An arginine stands out on this target's surface, a positive charge set among mostly nonpolar neighbours. A binder that settles here has to satisfy that charge and cover the greasy patch around it. The target is the PadR N-terminal domain-containing transcription regulator from Candidatus Verstraetearchaeota archaeon.

Everything here is computed, not measured: a structure prediction model supplies the structures, and each effect comes from comparing its interface scores.

Target: MRKASKVDEAALRDKAIAWLRSKGYRVEAGKQLLVSKIDIYAVKDGEKLAVQVLGDAEEYRQGMQVLLAAKAELGDVTCMLLLPTVTQKVREVADKLGIRVIAMDEIGVRESEVAETRLSDTKLKVLAAIYCCEKEGKDAYGYAIWRVLRKSFNMFKDFEDMGNIYRHLDELERMKYIKLTEVTATGKARKIYKLTAKARQLLEEHGMPYVEKIISAGGRG

Starting binder: MDEDDEFIEVFKELVIAAYDLVLEIAEGDGHGYYKDEVKDYIDAAKERLRKYARSRGGGNDNSSNQYRRFIAIFRFFEELFEQLFSEE

That arginine is target R61. In the starting model, binder D20 and E27 on helix 1 both form salt bridges with it. Helix 3 of the binder covers target L34, L68 and A72, and its R69 pairs with target E73. This binder is the first parent. Each mutant below is compared with the current parent.

### R69F + F76V

Q: When comparing with the parent, could you kindly tell me if the R69F + F76V version has improved binding to the target?

A: No, binding is predicted to decline sharply, so the parent stays. Both positions are on helix 3. In the parent, R69 packs on target L34 and forms a salt bridge with target E73, while F76 packs on target L68, K71 and A72. The mutant has no reliable modelled placement, so its new contacts are unknown. One likely factor is that phenylalanine has no charge to offer E73.

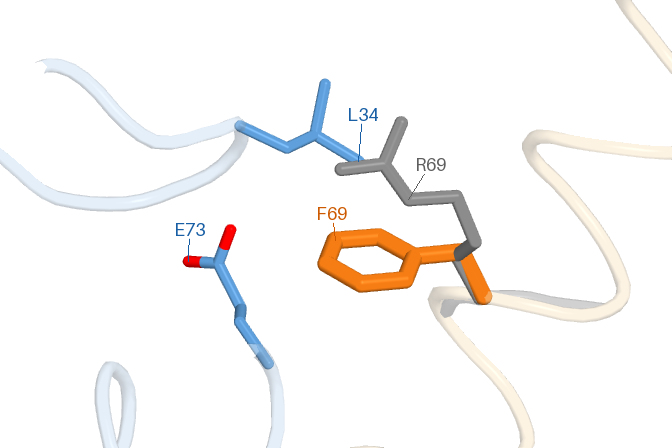
R69F in close-up, with the old side chain gray, the new one orange and target residues L34 and E73 blue. These views use one predicted model apiece and draw its polar contacts as dashes; the text goes by what most predictions agree on, which may be fewer bonds.

### I73Y + F76I

Q: I'm worried I73Y + F76I might wreck binding. Should I be?

A: Yes, binding is predicted to worsen by a large margin, and the parent is kept. On helix 3, I73 packs on target A72 and E73, next to the patch that F76 covers. The model can't settle on a position for this mutant, so neither new side chain can be assigned contacts. Isoleucine at 76 is smaller than phenylalanine and lacks its ring, which may leave L68 and A72 less well covered.

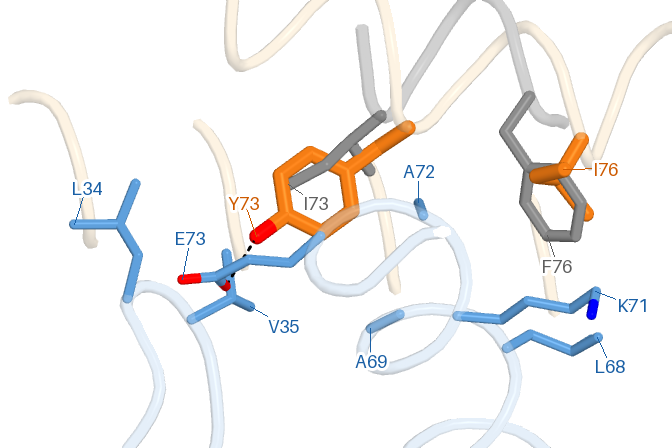
I73Y and F76I in close-up, with target residues L34, V35, L68, A69, K71, A72 and E73.

### K12A + R69P + F76L + L80V

Q: How does the K12A + R69P + F76L + L80V mutant stack up against the parent on binding?

A: Far behind it, by prediction, so none of the edits is kept. K12, on helix 1, packs on target V35. The other three are on helix 3, where L80 packs on target L68 and L97. No dependable pose remains from which to read the new contacts. Proline tends to disrupt helices, so R69P is a plausible contributor, but the four edits can't be separated.

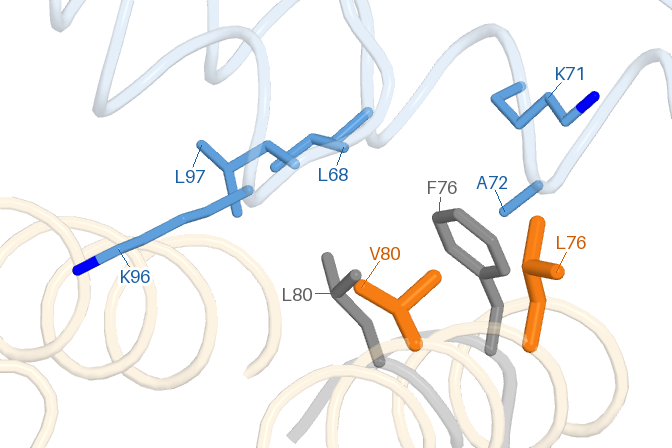
F76L and L80V in close-up, with target residues L68, K71, A72, K96 and L97.

### F11V + I16N + R69K + F76M

Q: My supervisor asked me to check this, so I would be grateful for your help: is the F11V + I16N + R69K + F76M version a better binder than the parent?

A: No, it's predicted to be a poorer binder, and the parent stands. F11, on helix 1, has no steady target contact before or after. At 16, also on helix 1, the backbone keeps its hydrogen bond to target Q65. M76 still packs on target L68, K71 and A72, and binder Q66 gains packing on L34. The visible loss is at 69, where lysine makes only faint contact with L34 and E73. Lysine keeps the positive charge, so charge alone may not replace what arginine does.

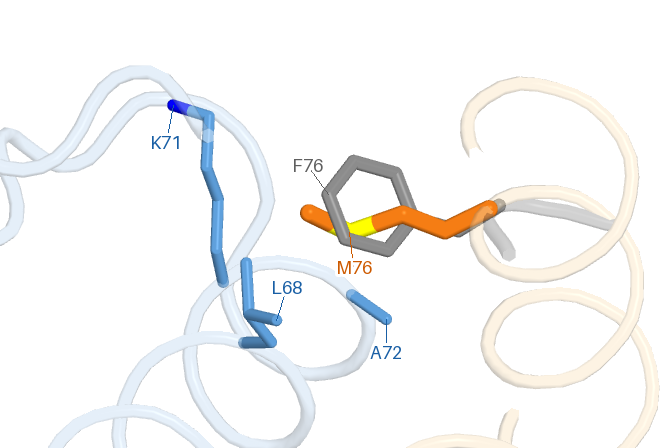
F76M in close-up, with target residues L68, K71 and A72.

### D20G + R69V + I73F + L80N

Q: When comparing with the parent, could you kindly tell me if the D20G + R69V + I73F + L80N version has improved binding?

A: No, a large decline is predicted, and the parent is unchanged. D20 forms a salt bridge with target R61 and a hydrogen bond to target Q65, and its backbone also bonds to R61. R69, I73 and L80 line helix 3. The mutant's placement is too uncertain to show what replaces these contacts. Glycine has no side chain to answer R61's charge, which probably hurts.

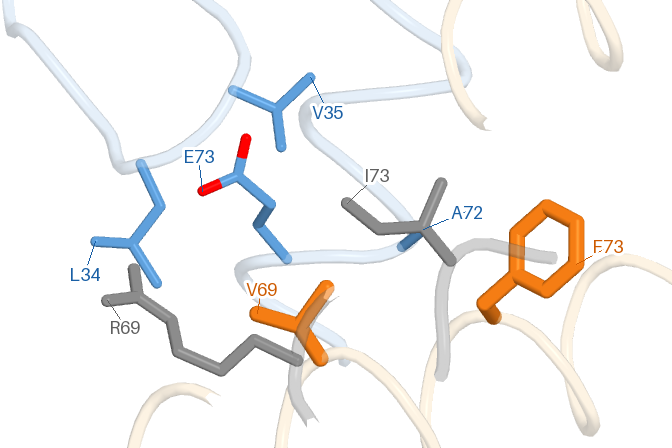
R69V and I73F in close-up, with target residues L34, V35, A72 and E73.

### I16V + L23V

Q: I'm worried I16V + L23V might wreck binding. Should I be?

A: No, the pair is predicted to enhance it, and by a large margin. Both edits carry forward in a new parent. They trim nonpolar side chains on helix 1, and the whole binder shifts on the target. The backbone bond from 16 to target Q65 fades to slight contact, and position 23 loses its packing on target R61, M64 and Q65. In return, binder I8 and F11 pack on target L34, and F11 also reaches A69. Smaller side chains may let the helix settle differently, but these contacts don't fully explain so large a gain.

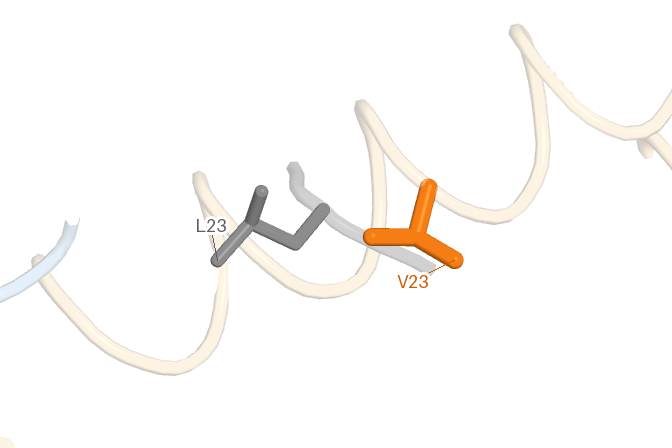
L23V in close-up, with the old binder laid onto the new pose and no target residue close enough to be drawn.

### E27L + Q66R + L80N + E87V

Q: How does the E27L + Q66R + L80N + E87V mutant stack up against the parent on binding?

A: Well behind it, according to the prediction, so the parent remains. In the shifted pose, E27 on helix 1 forms a salt bridge with target K89. On helix 3, L80 only grazes target L68 and K96, while Q66 and E87 have no steady contact. The mutant's own contacts can't be read with confidence. Leucine can't pair with K89's charge, which may account for part of the drop.

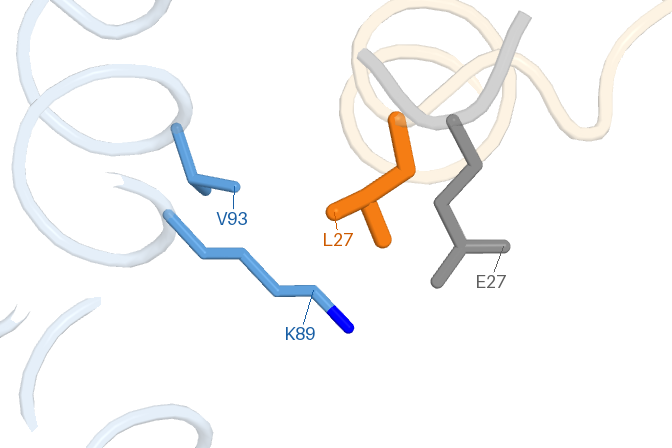
E27L in close-up, with the mutant laid onto the parent's pose and target residues K89 and V93.

### V15A + E27D + F70L + F77Q

Q: My supervisor asked me to check this, so I would be grateful for your help: is the V15A + E27D + F70L + F77Q version a better binder than the parent?

A: No, it's predicted to be a much poorer binder, and the parent holds. V15 on helix 1 packs on target Q65, L68 and A69. On helix 3, F70 packs on target L34, and F77 on L68 and A72. The model loses its grip on where this mutant sits. Aspartate at 27 keeps the negative charge but is shorter than glutamate, so it may reach K89 less well.

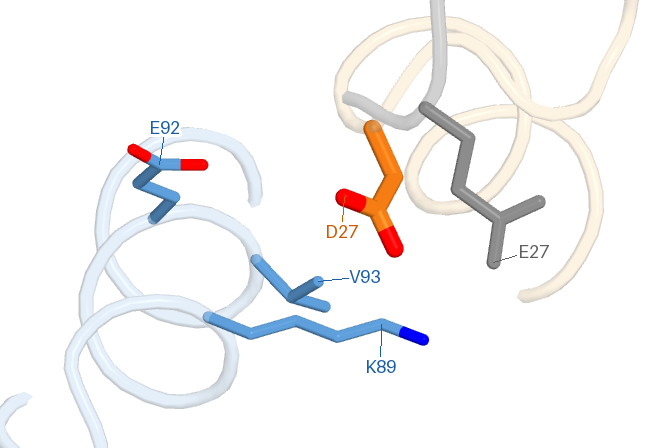
E27D in close-up, with the mutant laid onto the parent's pose and target residues K89, E92 and V93.

### Y19G + V22S + A72K + F76W

Q: When comparing with the parent, could you kindly tell me if the Y19G + V22S + A72K + F76W version has improved binding?

A: Yes, binding is predicted to improve, and all four edits pass into the new parent. On helix 1, Y19 and V22 give up broad packing, leaving G19 and S22 with light contacts. On helix 3, binder K72 gains a hydrogen bond to the backbone of target E73, and W76 covers the same L68, K71 and A72 as before. The pose shifts again: V15 now packs on target V35, V16 on Q65 and V23 on R61, while I8 and F11 let go of L34. Tryptophan's larger aromatic surface may suit the nonpolar patch, though no edit is tested alone.

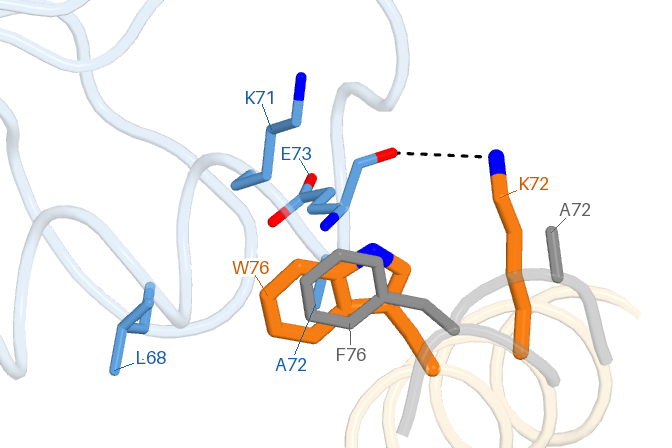
F76W and A72K in close-up, with target residues L68, K71, A72 and E73.

### V16D + V23L + W76F + E87L

Q: I'm worried V16D + V23L + W76F + E87L might wreck binding. Should I be?

A: Yes, binding is predicted to worsen, so these edits are dropped. D16 makes a backbone hydrogen bond to target Q65 where V16 packed on it. L23 keeps V23's packing on target R61, M64 and L97 and adds Q65. F76 touches the same three residues as W76, and L87, near the end of helix 3, gains packing on target K96. Against that, binder F77 loses A69 and A72. Most listed contacts survive or grow, so they don't clearly explain the decline.

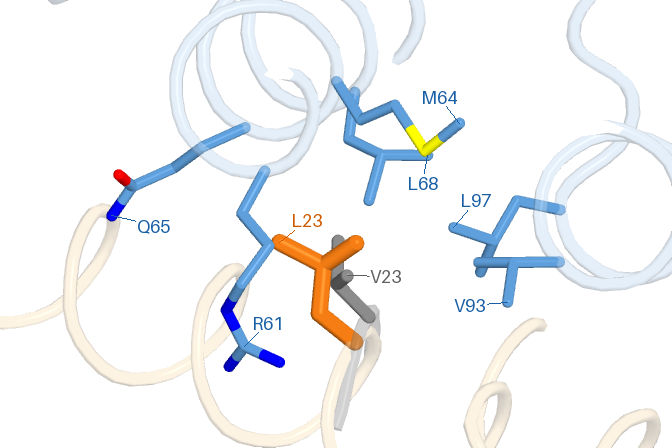
V23L in close-up, with target residues R61, M64, Q65, L68, V93 and L97.

### V16T + D20K + W76H + F77N

Q: How does the V16T + D20K + W76H + F77N mutant stack up against the parent on binding?

A: Far behind it, by prediction, and the parent stays. On helix 3, H76 loses target L68 but keeps K71 and A72, while N77 drops from packing on L68, A69 and A72 to a faint touch on A72. On helix 1, T16 swaps Q65 for slight contact with V35, and K20 still packs on Q65. Binder I8 and F11 regain L34, but R69 loses both L34 and its salt bridge with E73. Histidine and asparagine are more polar than the residues they replace, a likely mismatch for L68 and the alanines.

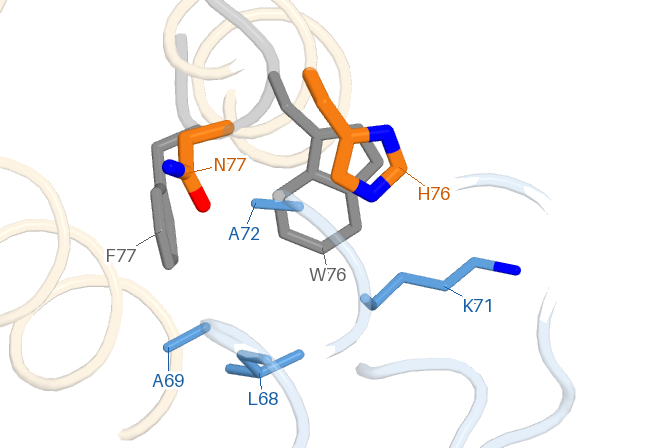
W76H and F77N in close-up, with target residues L68, A69, K71 and A72.

### Q66K + F77Y

Q: My supervisor asked me to check this, so I would be grateful for your help: is the Q66K + F77Y version a better binder than the parent?

A: No, they're predicted to be on par, so the parent is retained. Both positions are on helix 3. Q66 only skims target L34, and K66 loses even that. Y77 still packs on target L68 but gives up packing on A69 and A72, while its side chain gains a hydrogen bond to A69's backbone. Tyrosine keeps the ring and adds a polar group, so the gain and loss may roughly cancel.

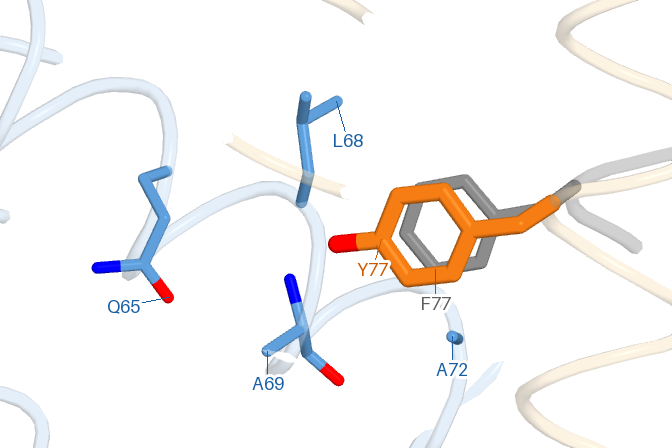
F77Y in close-up, with target residues Q65, L68, A69 and A72.

### V16N + Q66L + F77L + L84Y

Q: When comparing with the parent, could you kindly tell me if the V16N + Q66L + F77L + L84Y version has improved binding?

A: No, binding is predicted to decline steeply, and nothing carries forward. L84, late in helix 3, packs on target K96 and L97. V16 packs on Q65, and F77 on L68, A69 and A72. With no trustworthy placement, the mutant's contacts stay unknown. Tyrosine at 84 is bulkier and more polar than leucine, which may suit L97 poorly.

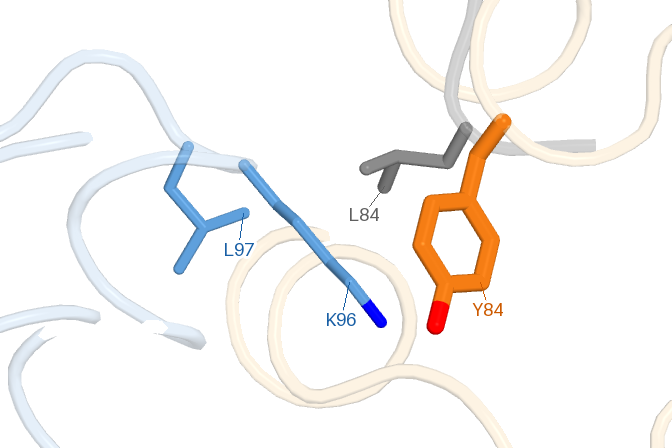
L84Y in close-up, with the mutant laid onto the parent's pose and target residues K96 and L97.

### V16N + V23W + R69W + I73N

Q: I'm worried V16N + V23W + R69W + I73N might wreck binding. Should I be?

A: Yes, a large loss is predicted, so the parent stays put. V23 on helix 1 packs on target R61, M64 and L97. On helix 3, R69 holds L34 and E73, and I73 packs on A72 and E73. The model offers no firm arrangement for the mutant. Tryptophan is much larger than valine, so crowding at 23 is one possible cause among four edits.

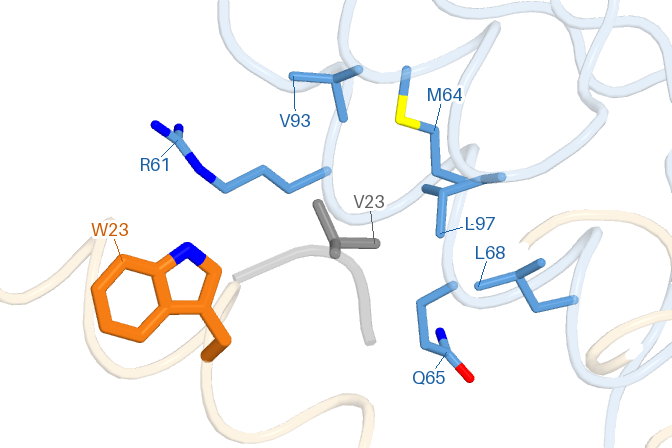
V23W in close-up, with the mutant laid onto the parent's pose and target residues R61, M64, Q65, L68, V93 and L97.

### V16A + G19L + A26D + F70L

Q: How does the V16A + G19L + A26D + F70L mutant stack up against the parent on binding?

A: A long way behind, the prediction says, and the parent is kept. A26, near the end of helix 1, packs on target K96 and L97, and its backbone hydrogen-bonds to K96. G19 lies lightly against Q65 and L68, and F70 packs on L34. The mutant can't be placed confidently. Aspartate's charge might seem to suit K96, but it is larger than alanine and may not fit so close a contact.

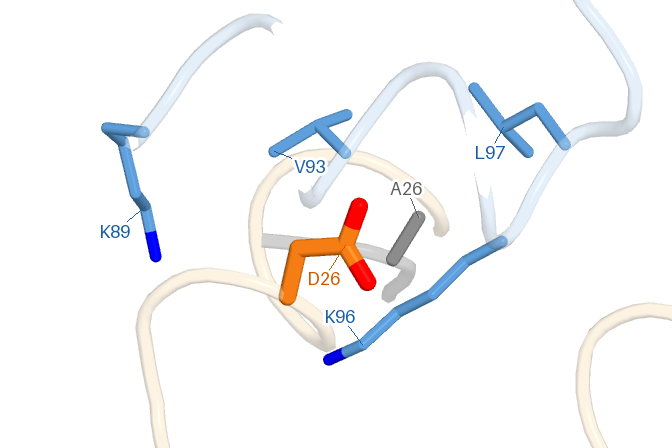
A26D in close-up, with the mutant laid onto the parent's pose and target residues K89, V93, K96 and L97.

### E37K + F77Y + Q83R + E87L

Q: My supervisor asked me to check this, so I would be grateful for your help: is the E37K + F77Y + Q83R + E87L version a better binder than the parent?

A: Yes, it's predicted to be the better binder, and all four edits enter the new parent. K37, on helix 2, has no steady target contact, and neither does R83 on helix 3. Y77 packs on target L68 and A72, and its side chain hydrogen-bonds to A69's backbone. L87 gains packing on K96. The cost is two hydrogen bonds, from E27's backbone to K89 and from K72 to E73's backbone. Leucine's added nonpolar contact may help, but the gain can't be assigned to one edit.

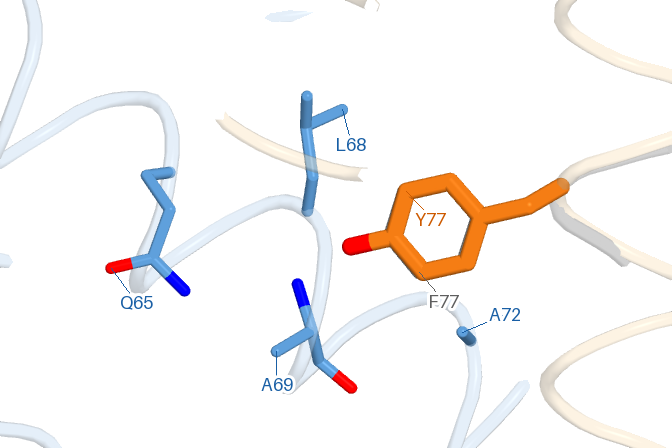
F77Y in close-up, with target residues Q65, L68, A69 and A72.

### A26S + R69K + I73P + L80F

Q: When comparing with the parent, could you kindly tell me if the A26S + R69K + I73P + L80F version has improved binding?

A: No, binding is predicted to fall heavily, and the parent remains. A26 packs on target K96 and L97, R69 holds L34 and E73, I73 packs on A72 and E73, and L80 packs on L68. None of the replacements has a dependable modelled position. Proline in the middle of helix 3 probably disturbs the helix that carries three of these four positions.

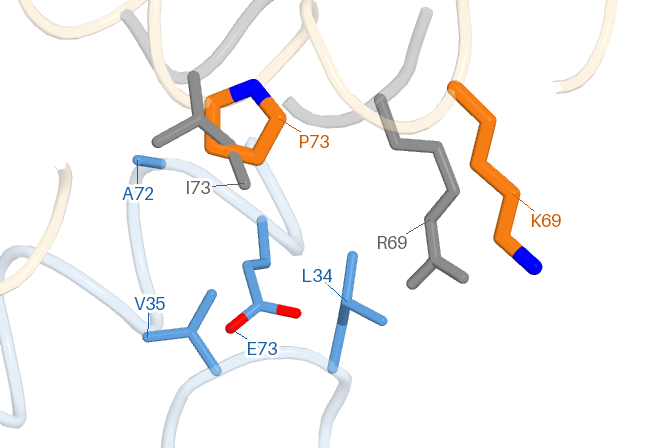
I73P and R69K in close-up, with target residues L34, V35, A72 and E73.

### V16P + D20E + R69S + L84M

Q: I'm worried V16P + D20E + R69S + L84M might wreck binding. Should I be?

A: Yes, binding is predicted to worsen greatly, so the edits are discarded. P16 loses Q65, while E20 packs on it more firmly than D20 did. S69 only brushes L34 and no longer pairs with E73. M84 keeps L97 but loses K96. Elsewhere, V23 loses M64, D29 loses its salt bridge with K96, and L87 loses K96 too. Serine is short and uncharged, which fits the lost pairing with E73.

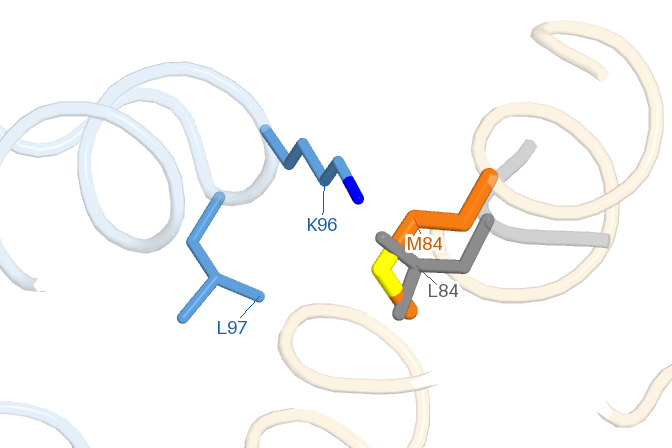
L84M in close-up, with target residues K96 and L97.

### The overall best

The best design is the E37K + F77Y + Q83R + E87L mutant, which also carries I16V, L23V, Y19G, V22S, A72K and F76W. It is predicted to be far better than the starting binder.

Final binder: MDEDDEFIEVFKELVVAAGDLSVEIAEGDGHGYYKDKVKDYIDAAKERLRKYARSRGGGNDNSSNQYRRFIKIFRWYEELFERLFSLE

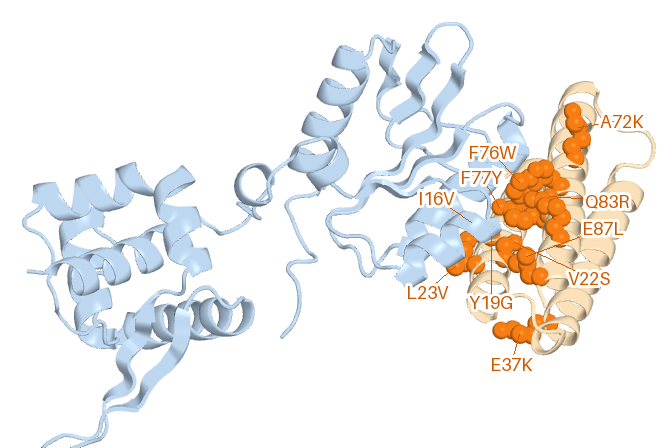
The whole final complex, with the target pale blue, the binder pale orange and the side chains that differ from the start shown as orange spheres.

### What this target wants from a binder

The predictions favor a helix 3 that is nonpolar where it crosses target L68 and A72. Position 76 seems to want a large, nonpolar aromatic: tryptophan arrives with a gain, while smaller aliphatics, methionine and histidine all appear in losing mutants. Position 77 favors an aromatic ring, with phenylalanine and tyrosine both workable. Isoleucine at 73, leucine at 80 and 84, and phenylalanine at 70 are best kept, since every mutant that changes them falls behind. Leucine at 87 is less certain, appearing in one loser and one winner.

Charges matter at the edges. Arginine at 69 serves both L34 and E73, and no replacement, even lysine, appears in a winning mutant. Glutamate at 27 answers R61 in the final model, and neither leucine nor the shorter aspartate comes out ahead.

On helix 1, the predictions favor compact residues: valine at 16 and 23, and alanine at 26. Avoid proline within the helices, polar side chains against L68, and bulk at 23. Because the edits always come in groups, these are leanings rather than isolated effects.